User: The site on large ribosomal subunit protein bL17 mixes exposed hydrophobic side chains with arginines and lysines. How does a binder cover the greasy patches while accommodating so much positive charge?

Target: MRHRCALRKLNRSSSHRLLMLRNMSNSLIEHEVIKTTLPKAKELRKFIEPVITLGKEGSLSNKRLAFNKLRNRGNVIKLFAELGPRYNERPGGYIRILKFGFRKSDNAPMALVELVDRPNLDLSDSDQMKS

Starting 94-residue minibinder: EELAPKEELEEFVKSVNYDNFSEEIYNSPEGKELREQVEKIKREGRMSKKDFKKLLDLEDEIMDEANDQPFSGEGLEKFERDVERYRRRKEERQ

Predicted starting complex, target first:
């Protein structure tokens, strides 16, 4: 019902959209910063934030669900080893989307998507924000 | 006859991560077929929609098995050891 007309207007298959979101999610987890178009960044946020929440609790079901979403064992390990604990006290809002100009080829609005509280940069920013 | 969109083939190839696979899965008949089809896409740049659907189904079957193996019994213990190894490696680089 809700998917039929809007998805056809986008001219993209549902399998392509899932593959794209999974790939971007894995890139974001691995590199903690990625560049993409602004619309894709907003979709990525909706996809990845529930996944990061899974990493906060190390239950077997959460591990299986996270692996099903990401299909990347190394990134699931990072999710539970590092990201979950990093954001344990944060109820949500684990990523930041920054406008990043326009792509020359098609003038698409671009965005930088990054994890908040990144170790080396976020620790420095946090100390400065104390003042 | 009808070709899968080139963008979907490219996104699929990006999504395949052989680090997910145990040696058993990687060297299984299904794992070898997946690897062969991925290389075929890279080489030819095209695949029918019908064959691409079969390939997506093949990867789903492999990943269902891969999802169960890492988190059953000994697999869960191995996962927990890998989590701890990750934390130690991260601390050593800092």
């Amino acid at each position: 019902m809700r998917h039929r007309c809007a998805l056809r207007k986008l001219n993209r298959s549902s399998s392509h959209r899932l593959l794209m979101l999974r790939n971007m999610s894995n890139s974001l987890i691995e590199h903690e910063v990625i560049k993409t178009t602004l619309p894709k960044a907003k979709e990525l946020r909706k996809f990845i934030e529930p996944v990061i929440t899974l990493g906060k609790e190390g239950s077997l079901s959460n591990k299986r669900l996270a692996f099903n979403k990401l299909r990347n064992r190394g990134n699931v390990i990072k999710l539970f080893a590092e990201l979950g604990p990093r954001y344990n006290e944060r109820p949500g809002g684990y990523i930041r989307i920054l406008k990043f100009g326009f792509r020359k080829s098609d003038n698409a609005p671009m965005a930088l998507v990054e994890l908040v509280d990144r170790p080396n940069l976020d620790l420095s920013d946090s100390d400065q924000m104390k003042s | 006859e009808e070709l899968a969109p080139k963008e979907e083939l490219e996104e699929f190839v990006k999504s395949v991560n052989y680090d997910n696979f145990s040696e058993e899965i990687y060297n299984s008949p299904e794992g070898k077929e997946l690897r062969e089809q991925v290389e075929k896409i890279k080489r030819e740049g095209r695949m029918s929609k019908k064959d691409f659907k079969k390939l997506l189904d093949l990867e789903d079957e492999i990943m269902d098995e891969a999802n169960d193996q890492p988190f059953s019994g000994e697999g869960l213990e191995k996962f927990e050891r890998d989590v701890e190894r990750y934390r130690r490696r991260k601390e050593e680089r800092q």

Model: In principle, by pairing nonpolar packing with acidic and hydrogen-bonding groups. All structures and outcomes here are computed predictions, not measurements. Each trial mutates the parent sequence, the best binder so far, and the contact partners named are the target's.

User: Characterise the effect of E11R with L76M on binding. Binder Glu11 touches His16, Leu19 and Met20 and hydrogen-bonds to Asn23; Leu76 grazes Leu60.

Model: Strongly unfavourable: predicted binding suffers, and no reliable pose emerges. Arginine may suit this basic target poorly, but neither mutation is tested alone.

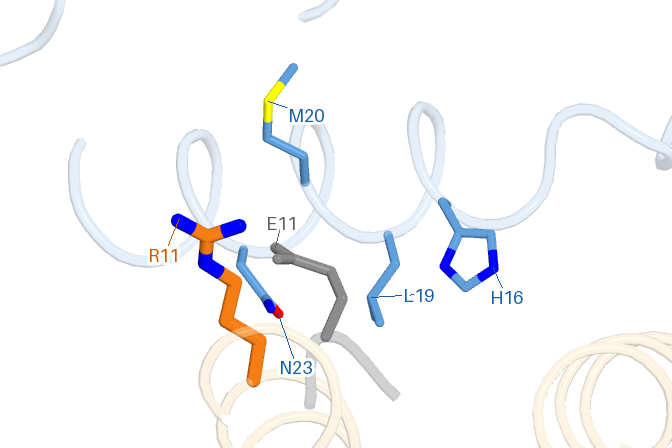
E11R beside target His16, Leu19, Met20 and Asn23, with the old side chain gray, the new orange and the target blue. Here and below, any dashes link polar atoms that lie close in one sampled model; a bond that most other predictions lack is treated as absent in the text.

User: Tell me whether the D64K, L76N variant gains or loses affinity. Binder Asp64 has no steady partner, and Leu76 only brushes Leu60.

Model: It gains greatly in predicted affinity and becomes the parent sequence. Binder Asn76 rests against Leu60 and hydrogen-bonds to Lys63, while Lys64 makes no lasting contact. Binder Phe71 trades Leu60 packing for a backbone hydrogen bond to Arg64. These contacts do not settle which mutation helps.

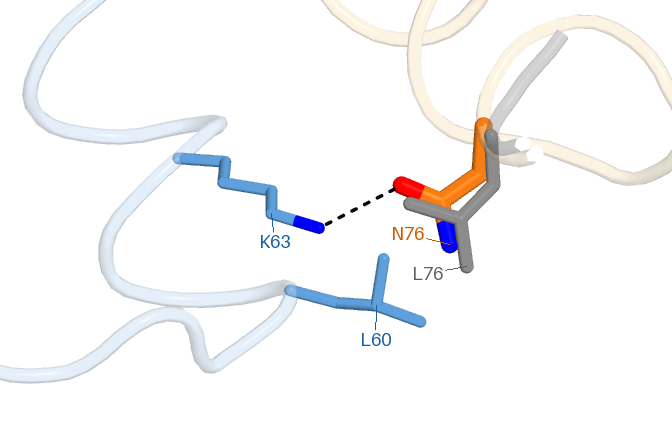
L76N beside target Leu60 and Lys63.

User: Are M63A, Q69N and P70M together expected to enhance or reduce affinity? Binder Met63 touches Phe67 and Arg71, Gln69 has no steady partner, and Pro70 grazes Arg73.

Model: They are expected to be strongly enhancing, and all three join the parent sequence. Binder Ala63 keeps only Arg71, Asn69 stays free, and Met70 lies against Phe67 and Arg73. Replacing a helical proline with a flexible nonpolar chain plausibly helps both helix and packing, though the credit is shared.

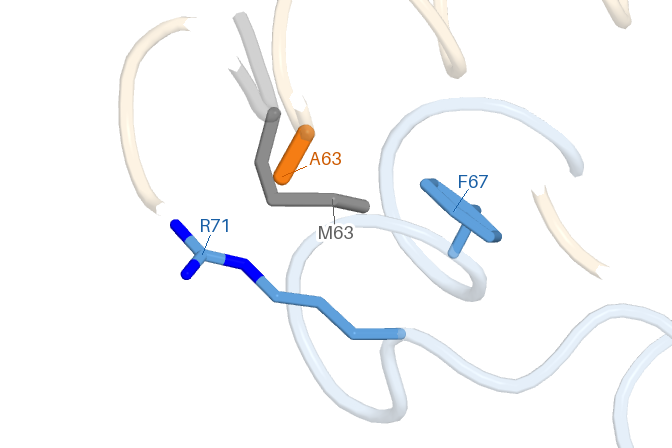
M63A beside target Phe67 and Arg71.

User: How do E8R, F71H and Y86G affect binding? Binder Glu8 contacts Ser15 and His16; Phe71 covers Lys63, Arg64 and Phe67; Tyr86 spans Ile77, Lys78, Ala81 and Glu82.

Model: Unfavourably: modelled binding suffers. Binder Arg8 loses the hydrogen bond to Ser15, His71 exchanges Phe67 for Leu60, and Gly86 scarcely reaches Ala81. Lost aromatic packing is a likely cause.

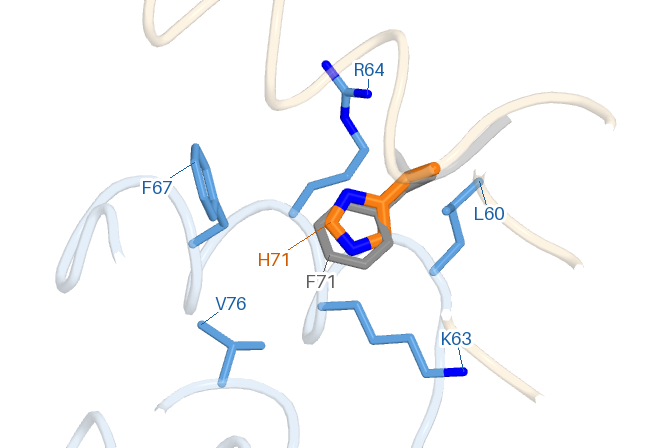
F71H among target Leu60, Lys63, Arg64 and Phe67.

User: Does the E8Q, S15D, M70I variant gain or lose affinity? Binder Glu8 hydrogen-bonds to target Ser15, binder Ser15 skims Leu19, Asn23 and Arg71, and Met70 touches Phe67 and Arg73.

Model: Neither; predicted affinity is about the same, so the parent sequence stays. Binder Gln8 loses its hydrogen bond, Asp15 gains a salt bridge to Arg22, and Ile70 keeps both partners. Gains and losses may cancel.

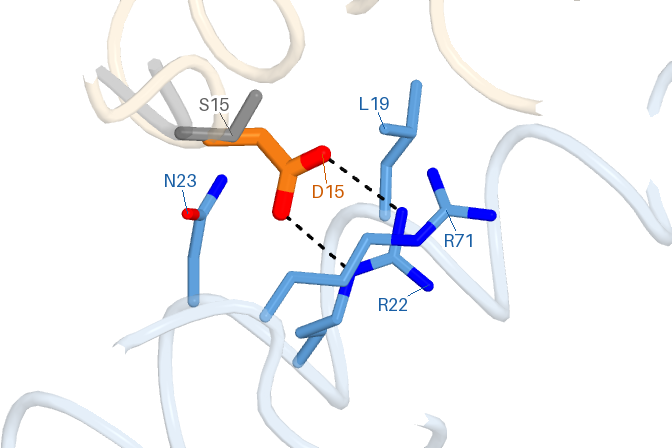
S15D near target Leu19, Arg22, Asn23 and Arg71.

User: Should E11L with L56V enhance or reduce affinity? Binder Glu11 contacts His16, Met20 and Asn23; Leu56 grazes Leu19.

Model: It is expected to do neither. Binder Val56 loses contact, but Leu11 keeps all three partners and the backbone hydrogen bond to Asn23, suggesting that the acid is dispensable.

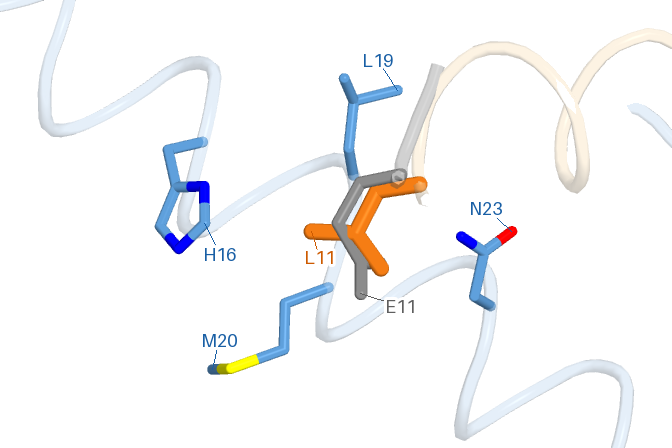
E11L beside target His16, Met20 and Asn23.

User: Characterise E11D with N76T. Binder Glu11 has those same partners, and Asn76 contacts Leu60 and Lys63.

Model: Neutral: computed binding is essentially unaltered. Binder Asp11 leaves Met20 but hydrogen-bonds to His16. Thr76 barely reaches Leu60 and drops the Lys63 bond, which may therefore matter little.

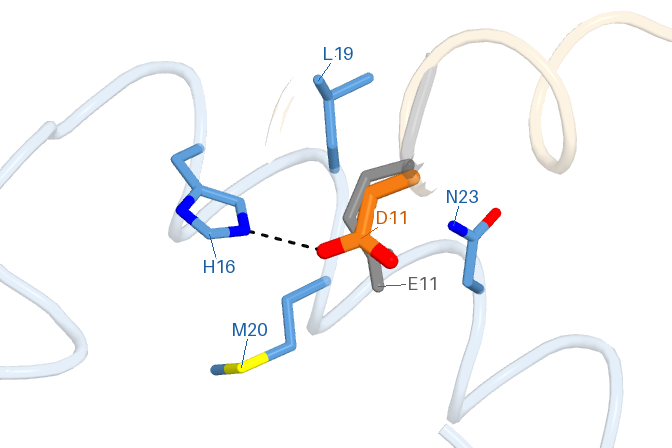
E11D beside target His16, Met20 and Asn23.

User: Is affinity gained or lost with E7Y and K14E? Binder Glu7 brushes His16, and Lys14 leans on Asn23.

Model: Neither; predicted affinity hardly moves. Binder Tyr7 packs against His16, and Glu14 still meets Asn23, a neutral partner that probably accepts either charge.

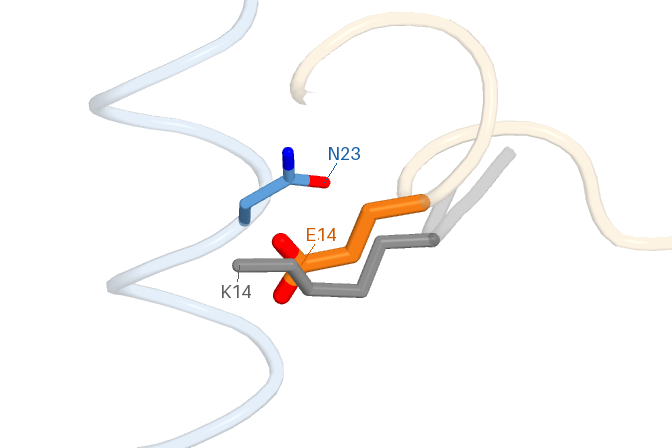
K14E beside target Asn23.

User: Would A63K, N67F and V83L be enhancing or reducing? Binder Ala63 touches Arg71, Asn67 contacts Phe67 and hydrogen-bonds to the Arg64 backbone, and Val83 meets Ile77 and Ala81.

Model: They are expected to reduce affinity sharply. Binder Lys63 sits against the likewise positive Arg71, binder Phe67 keeps the packing but cannot make the hydrogen bond, and Leu83 shifts from Ile77 to Phe80. Binder Phe71 and Asn76 also lose hydrogen bonds. Repulsion and lost polar anchoring could both contribute.

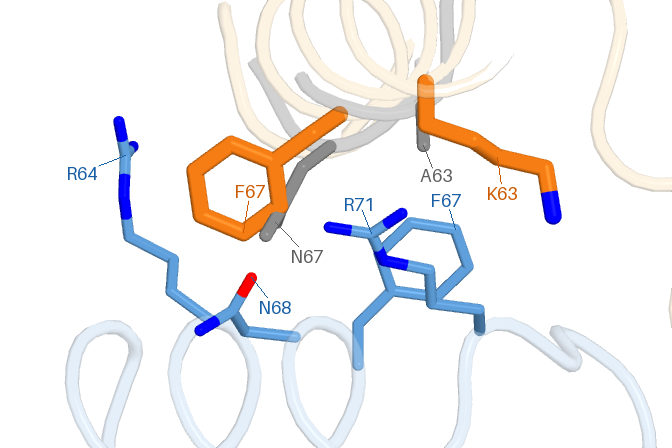
N67F and A63K near target Arg64, Phe67, Asn68 and Arg71.

User: What is the effect of A63M, N76L and K90E? Binder Ala63 touches Arg71, Asn76 contacts Leu60 and Lys63, and Lys90 meets Glu82.

Model: Neutral: predicted binding is much the same. Binder Met63 regains Phe67, Leu76 loses the Lys63 bond, and Glu90 puts like charge near Glu82. Added packing may offset the polar losses, or Ala63 and Asn76 may have contributed little to the earlier gains.

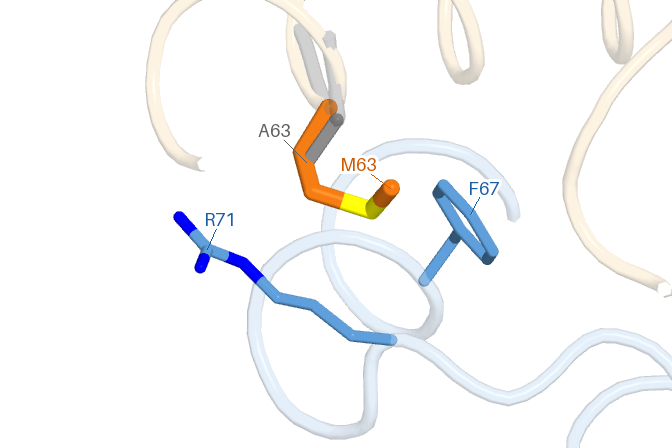
A63M beside target Phe67 and Arg71.

User: Tell me whether A66L with F71K gains or loses affinity. Binder Ala66 grazes Phe67, while Phe71 covers Lys63, Arg64 and Phe67.

Model: It loses predicted affinity. Binder Leu66 packs against Phe67, but Lys71 leaves that ring and brings positive charge close to Arg64, probably a poor exchange.

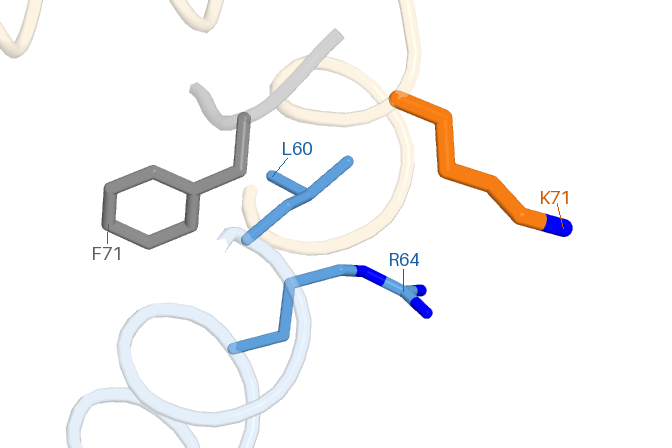
F71K near target Leu60 and Arg64, with the old binder laid onto the new pose.

User: Is E11D with R87L expected to enhance or reduce affinity? Binder Glu11 contacts His16, Met20 and Asn23; Arg87 hydrogen-bonds to the backbones of Phe80 and Ala81.

Model: It is expected to do neither. Binder Asp11 again bonds to His16, and Leu87 keeps only the packing against Ala81, so the arginine's bonds seem optional.

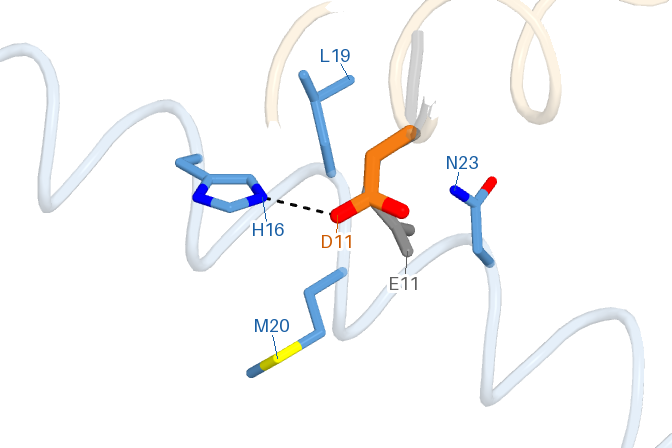
E11D near target His16, Leu19, Met20 and Asn23.

User: Characterise E59Y, N69S and N76L. Binder Glu59 forms a salt bridge with Arg71, Asn69 has no steady partner, and Asn76 contacts Leu60 and Lys63.

Model: Neutral: modelled binding is about unchanged. Binder Tyr59 only skims Arg71, Ser69 stays free, and Leu76 keeps Leu60. Binder Asp60, also paired with Arg71, may cover for the lost bridge.

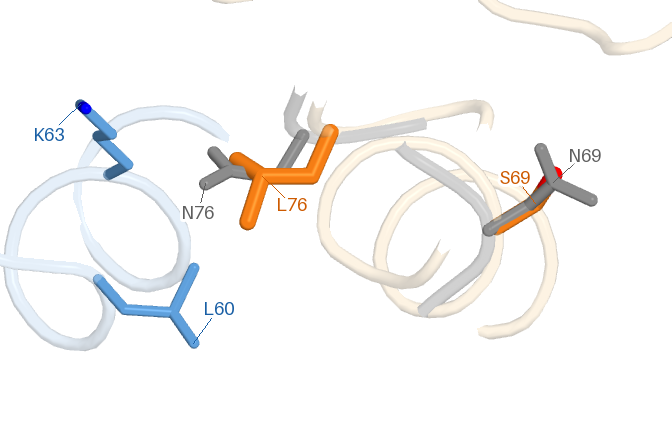
N76L and N69S, with target Leu60 and Lys63.

User: Does the K14Y, F71Q, D82E variant gain or lose affinity? Binder Lys14 touches Asn23, Phe71 covers Lys63, Arg64 and Phe67, and Asp82 pairs with Arg73 beside Ile77.

Model: It is predicted to lose affinity. Binder Tyr14 and Glu82 preserve their contacts, whereas Gln71 loses Phe67 and the backbone bond to Arg64. That points to the missing phenyl ring, without isolating it.

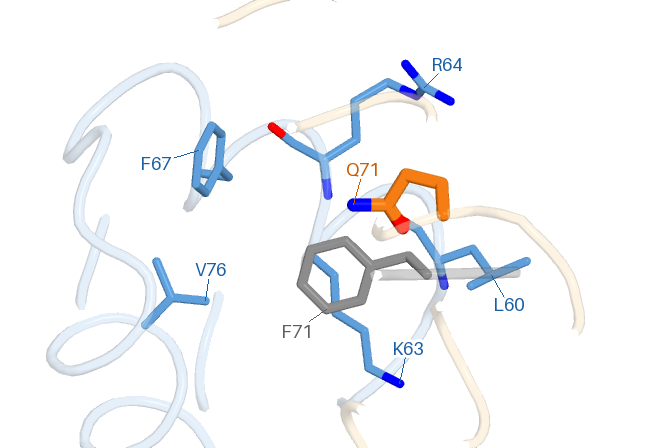
F71Q among target Leu60, Lys63, Arg64 and Phe67.

User: Should D19E, N76Q and V83L be enhancing or reducing? Binder Asp19 grazes Arg73, Asn76 contacts Leu60 and Lys63, and Val83 meets Ile77 and Ala81.

Model: They are expected to be neither. Binder Glu19 stays marginal, Gln76 keeps only Leu60, and Leu83 adds Phe80. Leucine's tolerance here suggests that its earlier companions, A63K and N67F, account for that trial's drop.

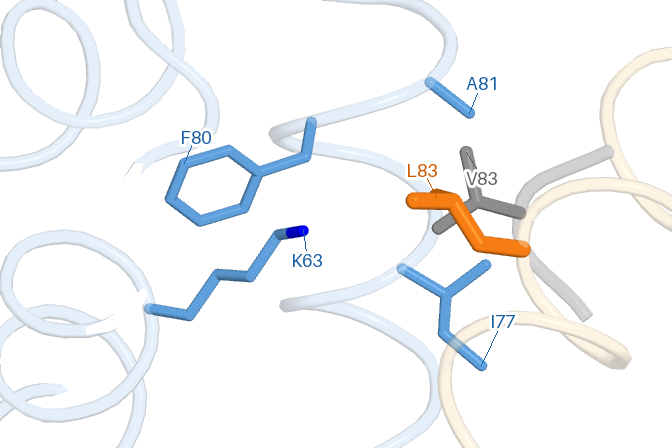
V83L near target Ile77, Phe80 and Ala81.

User: How do E10K, N67S and M70W affect binding? Binder Glu10 has no steady partner, Asn67 contacts Arg64 and Phe67, and Met70 touches Phe67 and Arg73.

Model: Unfavourably: predicted binding suffers. Binder Lys10 stays free and Trp70 keeps both partners, but Ser67 loses Arg64. Serine may be too short for the hydrogen bond, though tryptophan's bulk could also matter.

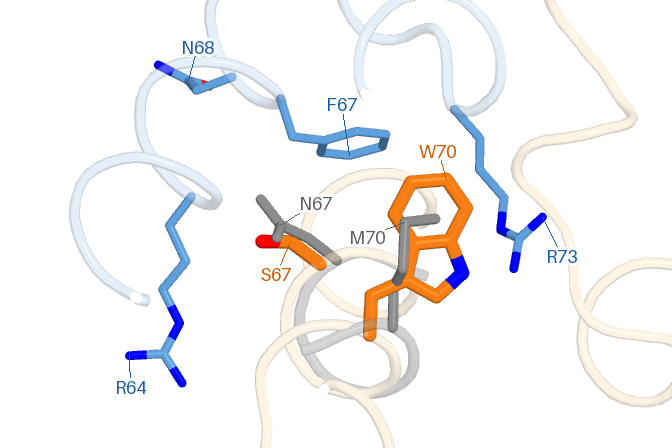
N67S and M70W near target Arg64, Phe67, Asn68 and Arg73.

User: Which design is best overall, and what does this target want?

Model: The best carries M63A, D64K, Q69N, P70M and L76N, and is predicted to bind far better than the start.

Its sequence: EELAPKEELEEFVKSVNYDNFSEEIYNSPEGKELREQVEKIKREGRMSKKDFKKLLDLEDEIAKEANDNMFSGEGNEKFERDVERYRRRKEERQ

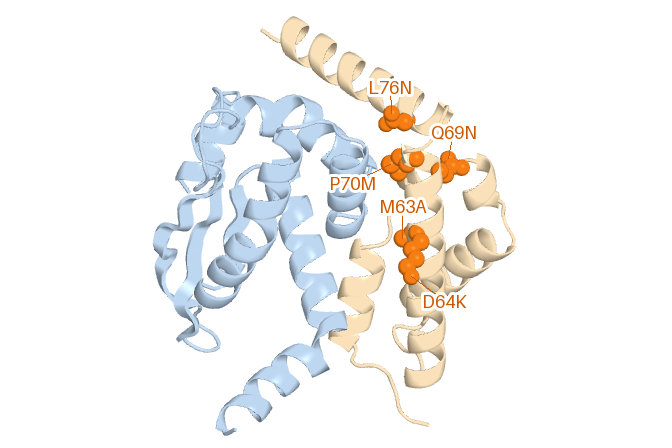
The final complex, with the target pale blue, the binder pale orange and the mutated side chains as orange spheres.

The predictions favour surrounding target Phe67 with the binder's fourth helix: phenylalanine at 71, a nonpolar chain such as methionine or isoleucine at 70, and asparagine at 67 to reach the target's Arg64 backbone. On the fifth helix, binder Phe79, Val83 and Tyr86 cover the patch around target Ile77. Binder acids meet the surrounding charges: Glu59 and Asp60 with Arg71, Glu80 with Lys63, and Asp82 with Arg73.

Binder positions 11 and 76 accept several side chains. The predictions disfavour replacing Phe71 or Asn67, reducing Tyr86 to glycine, and placing positive charge at 11 or 63, though each warning rests on mutations made in combination.